Biochemist: Our target is an archaeal transcriptional regulator, possibly just one domain of it, and our binder is a nanobody.

Target: MDGANNGKMQEERYAIDERRQVVDKILNALADKYNRLILTSTIDEPKSALQISKEHGIPASTVYRKLHMLEKDGLIKVDGSVIDNGKRYYLYKSNIKAINIIFTMNTLKVDVILNKDMKRSAYW

Starting nanobody: QVQLVESGGGLVQVGGSLRLSCVVSGSTFSSYALGWYRQAPGKRREMVADIFRTGSTDYAGSVKGRFTISRDNAKKTSYLQMNNVKPEDTGVYYCRLAQILDYWGQGTQVTVSS

Predicted complex (target, then binder):
């Protein structure tokens, strides 16, 4: 049984398909200026939707909608929460530190540098 | 290393109920969105339900009102409660952990018989 060669070819095909999906997800997200602001402002410090809204002058409802889709796509994560007046506010942190995009007529390549700074969460 | 293991699939009669479970290991499970996707024979994998860290949920229109996704962060487990199942619900159900490169389970077969 030639399972090793077949497994490697199938693994390679899956990796190519997954890279294309990641490329499309990244490009779609970065096309939106609010997504770019949210991601860049949460690289170093986790922030609530209300903090992001206030800091950038973005309506809070818009920030919540963008965070919803960014979380769905795995580009942002919840990294803690705070309690304020009995209400829990989740803190969001970018999973992305940097992105390199190379586009030519024959190539579309997206390299993602992950944000691996796992700081302690705020008060619980 | 992240692993997702689905269970609870099997044969169910039309109109019946089934509960799928997905246990996640090797990850900071509670930081990420979770999902259930399915693939019917000859079709693309499609979203069934997503649940977010906040507890909010999204459903495909075809399952809304019949299926319920939930999560237990302490047990690192996602659940899909399938009620009033239809033949169209037949397929392989995959658990998803939403990251830049998604993590997927190996899938569990659900077969709805008439």
């Amino acid at each position: 049984m030639d399972g090793a060669n077949n497994g490697k070819m199938q693994e390679e095909r899956y990796a190519i398909d997954e890279r294309r999906q990641v490329v499309d997800k990244i490009l779609n997200a970065l096309a939106d200026k609010y997504n770019r602001l949210i991601l860049t402002s949460t690289i170093d410090e986790p922030k609530s939707a209300l903090q992001i809204s206030k800091e950038h002058g973005i309506p809070a409802s818009t920030v919540y909608r963008k965070l919803h889709m960014l979380e769905k796509d795995g580009l942002i994560k919840v990294d803690g929460s705070v309690i304020d007046n009995g209400k829990r506010y989740y803190l969001y942190k970018s999973n992305i530190k940097a992105i390199n995009i190379i586009f030519t007529m024959n190539t579309l390549k997206v390299d993602v540098i992950l944000n691996k700074d796992m700081k302690r969460s705020a008060y619980w | 290393q992240v692993q997702l293991v689905e269970s609870g699939g099997g044969l169910v009669q039309v109109g019946g109920s089934l509960r799928l479970s997905c246990v996640v290991s090797g990850s900071t499970f509670s930081s990420y969105a979770l999902g259930w996707y399915r693939q019917a024979p000859g079709k693309r994998r499609e979203m069934v339900a997503d649940i977010f860290r906040t507890g909010s949920t999204d459903y495909a229109g075809s399952v809304k009102g019949r299926f319920t996704i939930s999560r237990d962060n302490a047990k690192k487990t996602s659940y899909l409660q399938m009620n009033n199942v239809k033949p169209e619900d037949t397929g392989v159900y995959y658990c998803r952990l939403a990251q830049i490169l998604d993590y997927w389970g190996q899938g569990t077969q659900v077969t709805v018989s008439s």

Where is the site?

Structural biologist: It spans helices bearing target K25, H68, E71 and K72, strands bearing K77, V78 and Y90, and a loop at N95 and I96. Numbering is sequential along each chain, not by an antibody scheme. The structures and binding changes are all predicted, not measured.

Biochemist: In the first trial, is the nanobody with T28→I + Q99→A a poorer binder than the start?

Structural biologist: No, it is predicted to bind better, and both mutations stay. Position 28 in CDR1 makes no lasting contact either way, while A99 in CDR3 keeps the backbone hydrogen bond to target K25, which needs no glutamine side chain. Binder Y32 gains a hydrogen bond to target N95. Neither mutation can be credited alone.

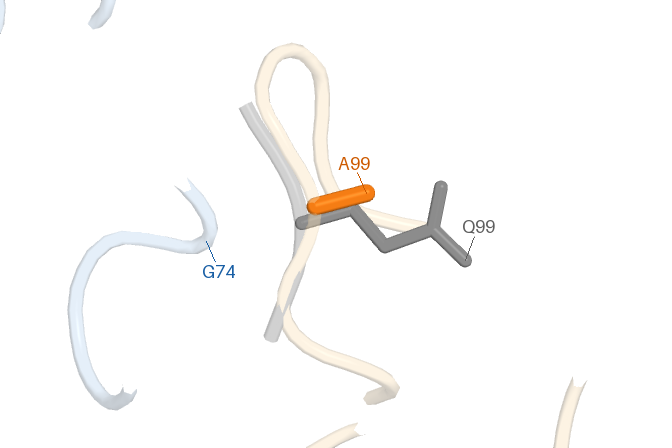
Q99→A beside target G74, with the old side chain gray, the new one orange and the target blue. Throughout, dashed lines are the polar contacts of just the one model drawn; only those that persist from model to model count as bonds in the text.

Biochemist: How does F52→H + A99→Q alter recognition?

Structural biologist: Predicted recognition worsens greatly, with no reliable placement of the nanobody. F52 in CDR2 normally lies against target H68, E71 and K72. Since the starting design accommodates Q99, the smaller, more polar histidine is the likelier cause.

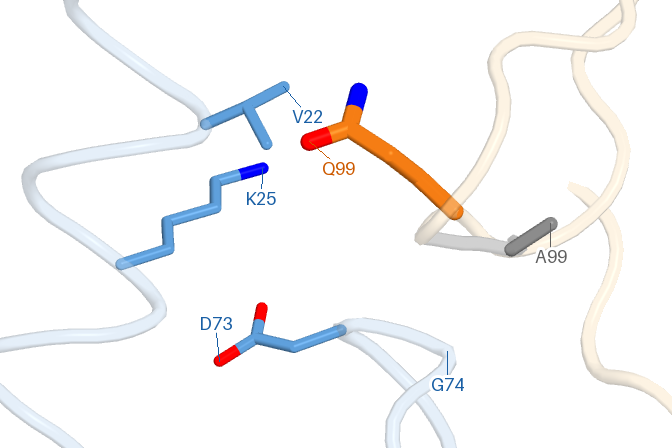
A99→Q with target V22, K25, D73 and G74.

Biochemist: Does Y32→R leave the target bound more firmly than the best design so far does?

Structural biologist: Yes, more firmly in the prediction, so R32 stays. It preserves tyrosine's hydrogen bond to target N95 but gives up the ring's packing against K77 and N95. Binder R53 and L101 regain contacts with target Y90 and E18 respectively, so the benefit may be partly indirect.

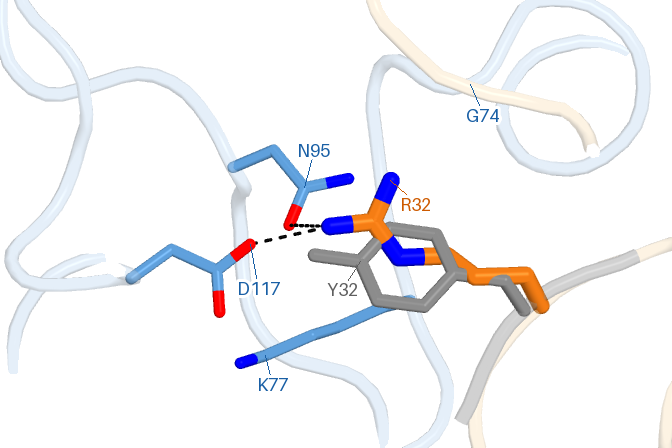
Y32→R with target G74, K77, N95 and D117.

Biochemist: Does A33→V + I100→L improve binding?

Structural biologist: No, predicted binding is worse. V33 touches target E71 as alanine does, but position 100 trades target L75, N95, I96 and L114 for V22 and I26, retaining V112. The nanobody shifts, and its R53 loses a backbone hydrogen bond to target E71. Either side chain's new shape could be responsible.

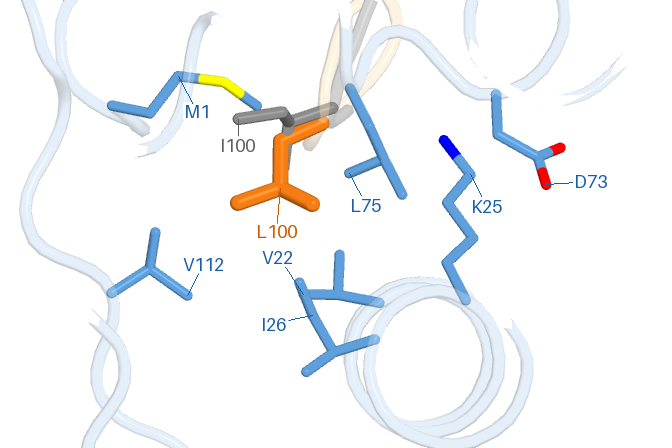
I100→L with target V22, K25, I26, L75 and V112.

Biochemist: Is I28→V + S31→F favourable or unfavourable?

Structural biologist: Strongly unfavourable, by prediction. Position 28 still has no stable partner. F31 keeps serine's backbone hydrogen bond with target V78 but no longer rests against K77, and binder R32 loses its bond to target N95. A bulky ring may fit poorly beside this strand.

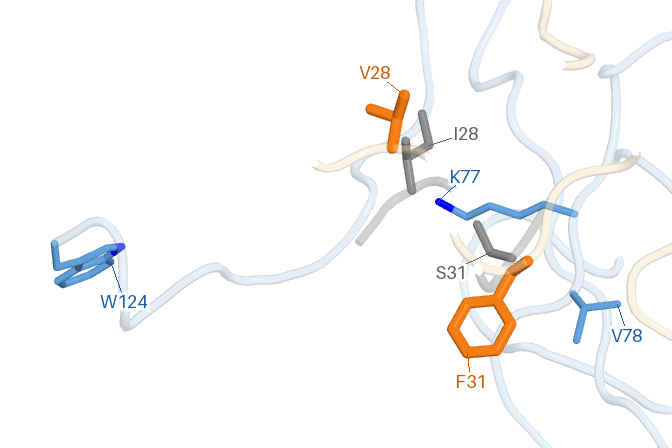
I28→V + S31→F with target K77, V78 and W124.

Biochemist: True or false: with Y103→M, the nanobody no longer binds as well as the best design so far.

Structural biologist: False; it is expected to bind about as well. Neither side chain engages the target consistently, which probably explains the indifference. Y103 stays.

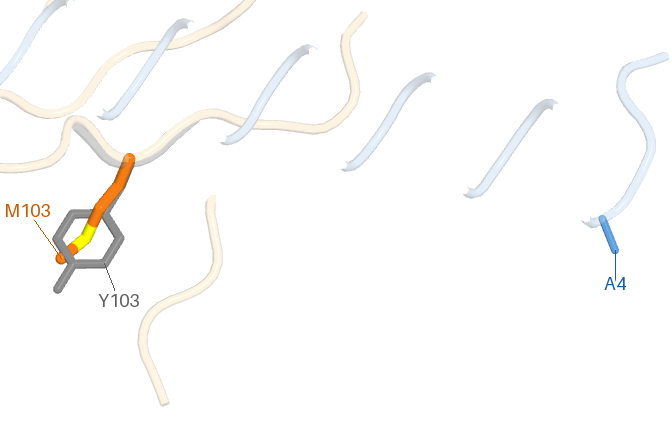
Y103→M with target A4.

Biochemist: Is the I100→V + L101→F variant a poorer binder?

Structural biologist: No, it is a better one in the model, and both mutations carry forward. The smaller V100 lets go of target L75 and N95, keeps the hydrophobic I96, V112 and L114, and adds a backbone hydrogen bond with G74. Position 101 moves from the target's charged E18 to V22, a natural partner for a nonpolar ring. Either change could help.

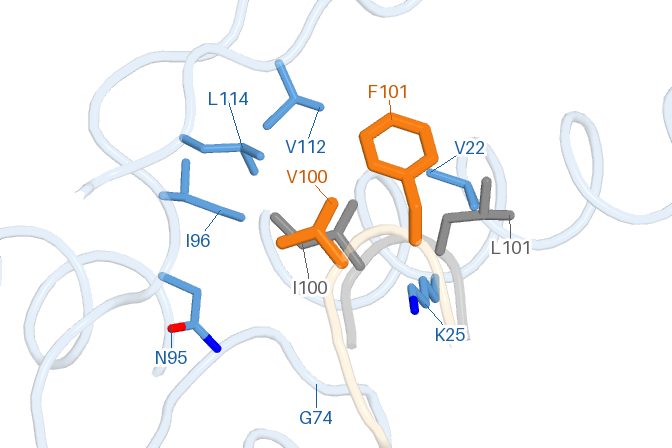
I100→V + L101→F with target V22, G74, I96, V112 and L114.

Biochemist: How does V100→A alter recognition?

Structural biologist: Modelled recognition worsens. The backbone bonds to target K25 and G74 survive, but contact with I96, V112 and L114 disappears. A lone methyl group seems too short to cover that hydrophobic patch.

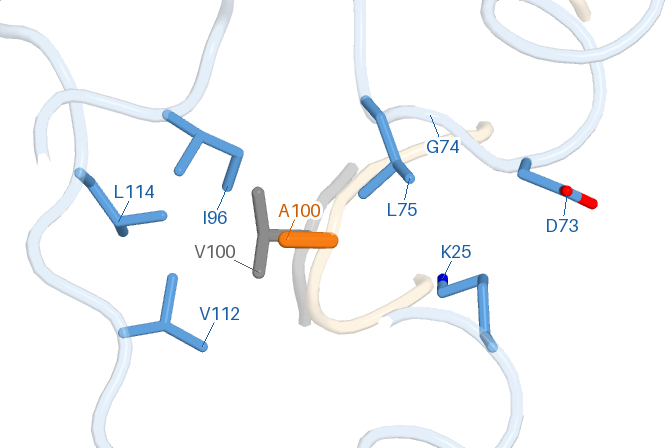
V100→A with target K25, G74, I96, V112 and L114.

Biochemist: I'm curious whether A98→F leaves the target bound more firmly.

Structural biologist: No, much less firmly, as computed. A98 only grazes target E71, K72 and G74. Phenylalanine presses against K72, but binder R96 loses its hydrogen bond to that residue's backbone, V100 leaves target I96, and D102 loses its salt bridge with target K25. The ring probably crowds its CDR3 neighbours out of place.

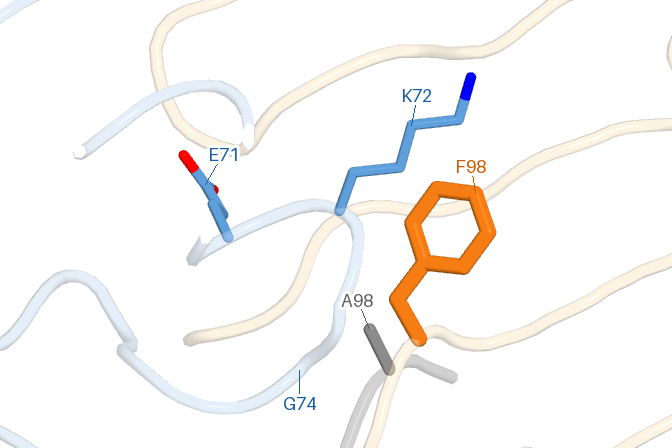
A98→F with target E71, K72 and G74.

Biochemist: Does S31→R improve binding?

Structural biologist: No, it makes predicted binding worse. Arginine keeps serine's contacts and adds salt bridges to target D79 and D117. However, it brings positive charge near target K77, and binder R32 stops packing against that lysine. Repulsion or crowding may outweigh the new bridges.

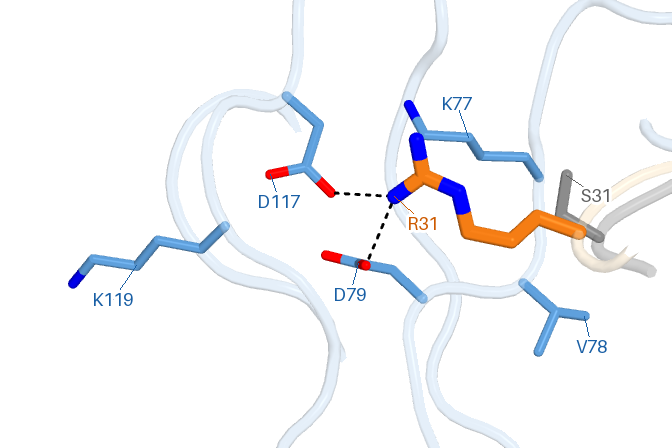
S31→R with target K77, V78, D79 and D117.

Biochemist: Is R32→Q favourable or unfavourable?

Structural biologist: Unfavourable, the prediction says. In the best design so far, R32 hydrogen-bonds to target N95 and lies against K77 despite their like charges. Glutamine merely brushes them, which suggests that reach matters more here than relieving repulsion.

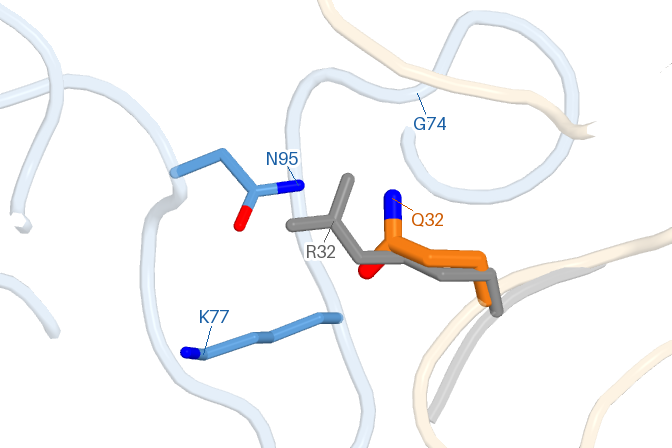
R32→Q with target G74, K77 and N95.

Biochemist: True or false: with R32→Y + R53→Y, the nanobody no longer binds as well.

Structural biologist: True, it is predicted to bind less well. Y53 preserves arginine's backbone bond to target E71 and its packing against V78 and Y90. Y32 touches target K77 but lacks the N95 bond, and binder S31 and A33 lose packing too. That points toward CDR1, though this trial cannot separate the mutations.

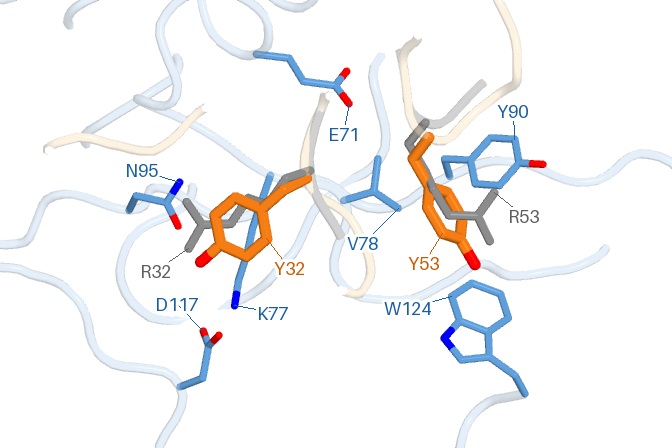
R32→Y + R53→Y with target E71, K77, V78, Y90 and N95.

Biochemist: Is the F52→N + D102→Y variant a poorer binder than the best design so far?

Structural biologist: Yes, far poorer by prediction, and no dependable arrangement of the complex emerges. The pair removes both the ring against target H68, E71 and K72 and the negative charge paired with K25. Either loss could matter, but there are no trustworthy new contacts to interpret.

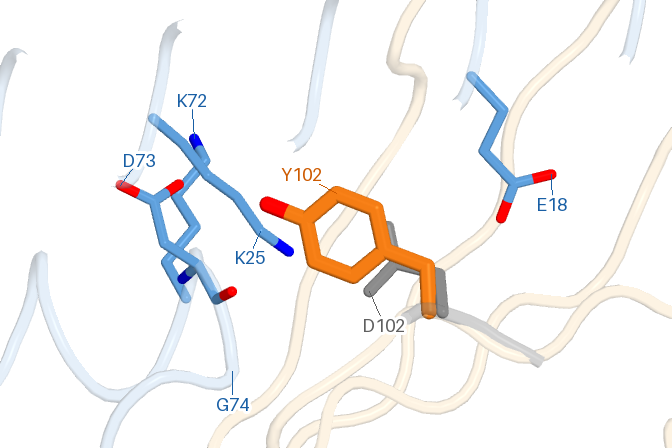
D102→Y, with the variant laid onto the earlier design's pose, beside target E18, K25 and K72.

Biochemist: How does R32→Y + D102→Y alter recognition?

Structural biologist: Computed recognition worsens sharply. Y32 still contacts target K77 and N95. Y102 lies against target E18, V22 and K25, but offers the lysine a neutral hydrogen bond in place of a salt bridge. Extra packing seems a poor substitute for charge, although losing R32 may contribute.

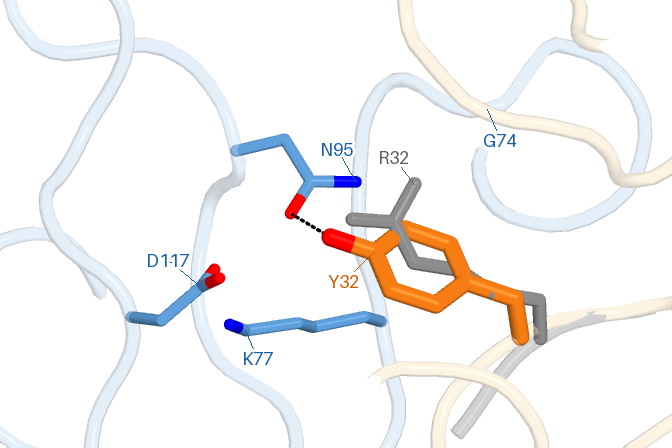
R32→Y with target G74, K77, N95 and D117.

Biochemist: Does V100→L leave the target held more firmly?

Structural biologist: No, less firmly in the model. Both backbone bonds persist, but leucine again turns to target V22 and I26, abandoning I96 and L114. Valine and isoleucine branch closer to the backbone, a shape that apparently suits this patch better.

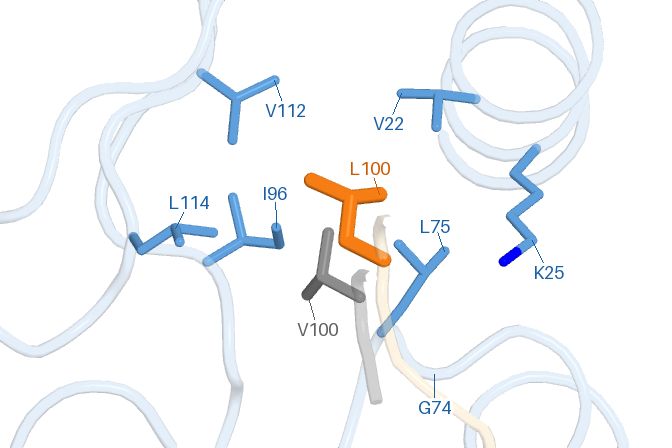
V100→L with target V22, I96, V112 and L114.

Biochemist: Does F52→L + V100→T improve binding?

Structural biologist: No, binding is expected to weaken. L52 still meets target H68, E71 and K72, though without a flat aromatic face. T100 keeps the backbone bonds and target V112 and L114, but loses I96. Threonine resembles valine in shape, so its hydroxyl may be unwelcome among hydrocarbons, but either mutation could carry the cost.

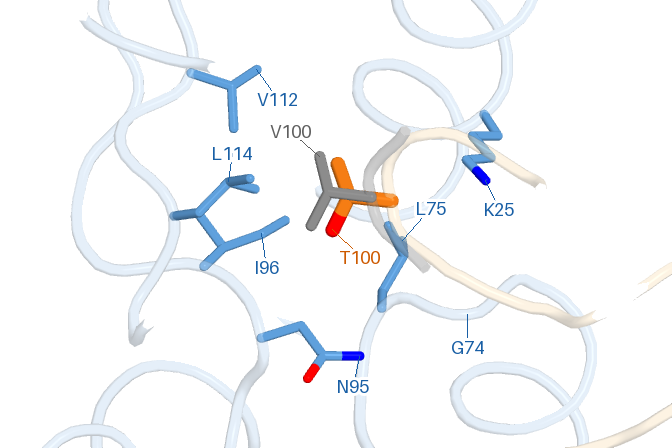
V100→T with target K25, G74, I96, V112 and L114.

Biochemist: Is F52→L + D58→P favourable or unfavourable?

Structural biologist: Unfavourable, as modelled. Leucine again keeps phenylalanine's partners, while proline cannot replace aspartate's hydrogen bond to target H68 and only skims K72. The missing bond, proline's rigidity or the lost ring could each contribute.

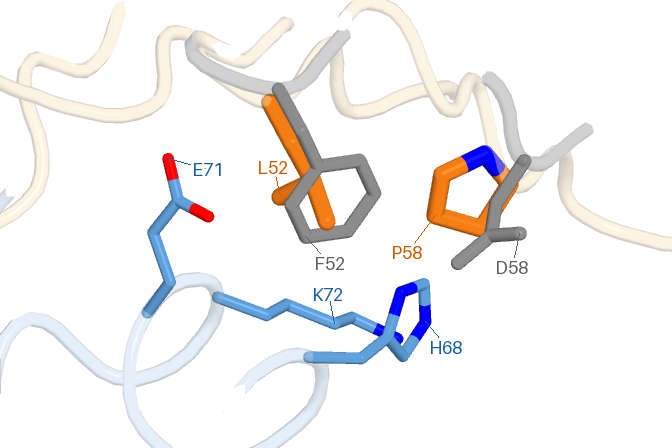
F52→L + D58→P with target H68, E71 and K72.

Biochemist: True or false: with A33→R + R53→W, the nanobody no longer binds as well as the best design so far.

Structural biologist: True, predicted binding is far weaker. R33 gains a salt bridge with target E71 and contact with K72, but binder D50 loses its own bridge to K72. W53 still covers target V78 and Y90, yet lacks the backbone bond to E71. The added bulk plausibly disrupts the polar network along this helix.

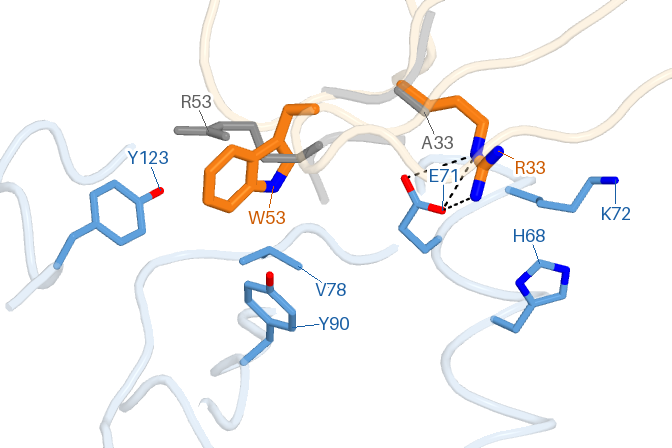
A33→R + R53→W, with the old binder laid onto the new pose, beside target E71, K72, V78 and Y90.

Biochemist: Which design is best overall?

Structural biologist: The one carrying T28→I + Y32→R + Q99→A + I100→V + L101→F. It is predicted to bind far better than the start, with a confidently modelled interface.

Its sequence: QVQLVESGGGLVQVGGSLRLSCVVSGSIFSSRALGWYRQAPGKRREMVADIFRTGSTDYAGSVKGRFTISRDNAKKTSYLQMNNVKPEDTGVYYCRLAAVFDYWGQGTQVTVSS

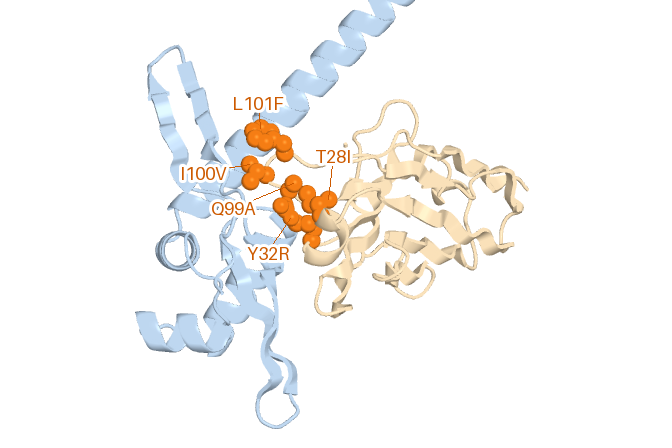
The whole final complex, with the target pale blue, the binder pale orange and side chains that differ from the start as orange spheres.

Biochemist: So what does this target want from a binder?

Structural biologist: In CDR3, the predictions favour a compact, beta-branched hydrophobic residue at 100, covering target I96, V112 and L114 while its backbone bonds to K25 and G74. Valine does better there than alanine or leucine. Alongside it, they favour a small residue at 98 and, on evidence from paired mutations only, A99, F101 against target V22, and an acidic 102 facing target K25.

In CDR1, they favour a small residue at 31, beside target V78, and arginine at 32, reaching target N95. Paired mutations also suggest keeping 33 small and retaining CDR2's F52 against the target helix, where binder D50, R53 and D58 bond to target K72, E71 and H68 respectively.

They disfavour bulk at binder positions 31 and 98, and generally any new packing or salt bridge that costs the existing salt bridges to target K25 and K72.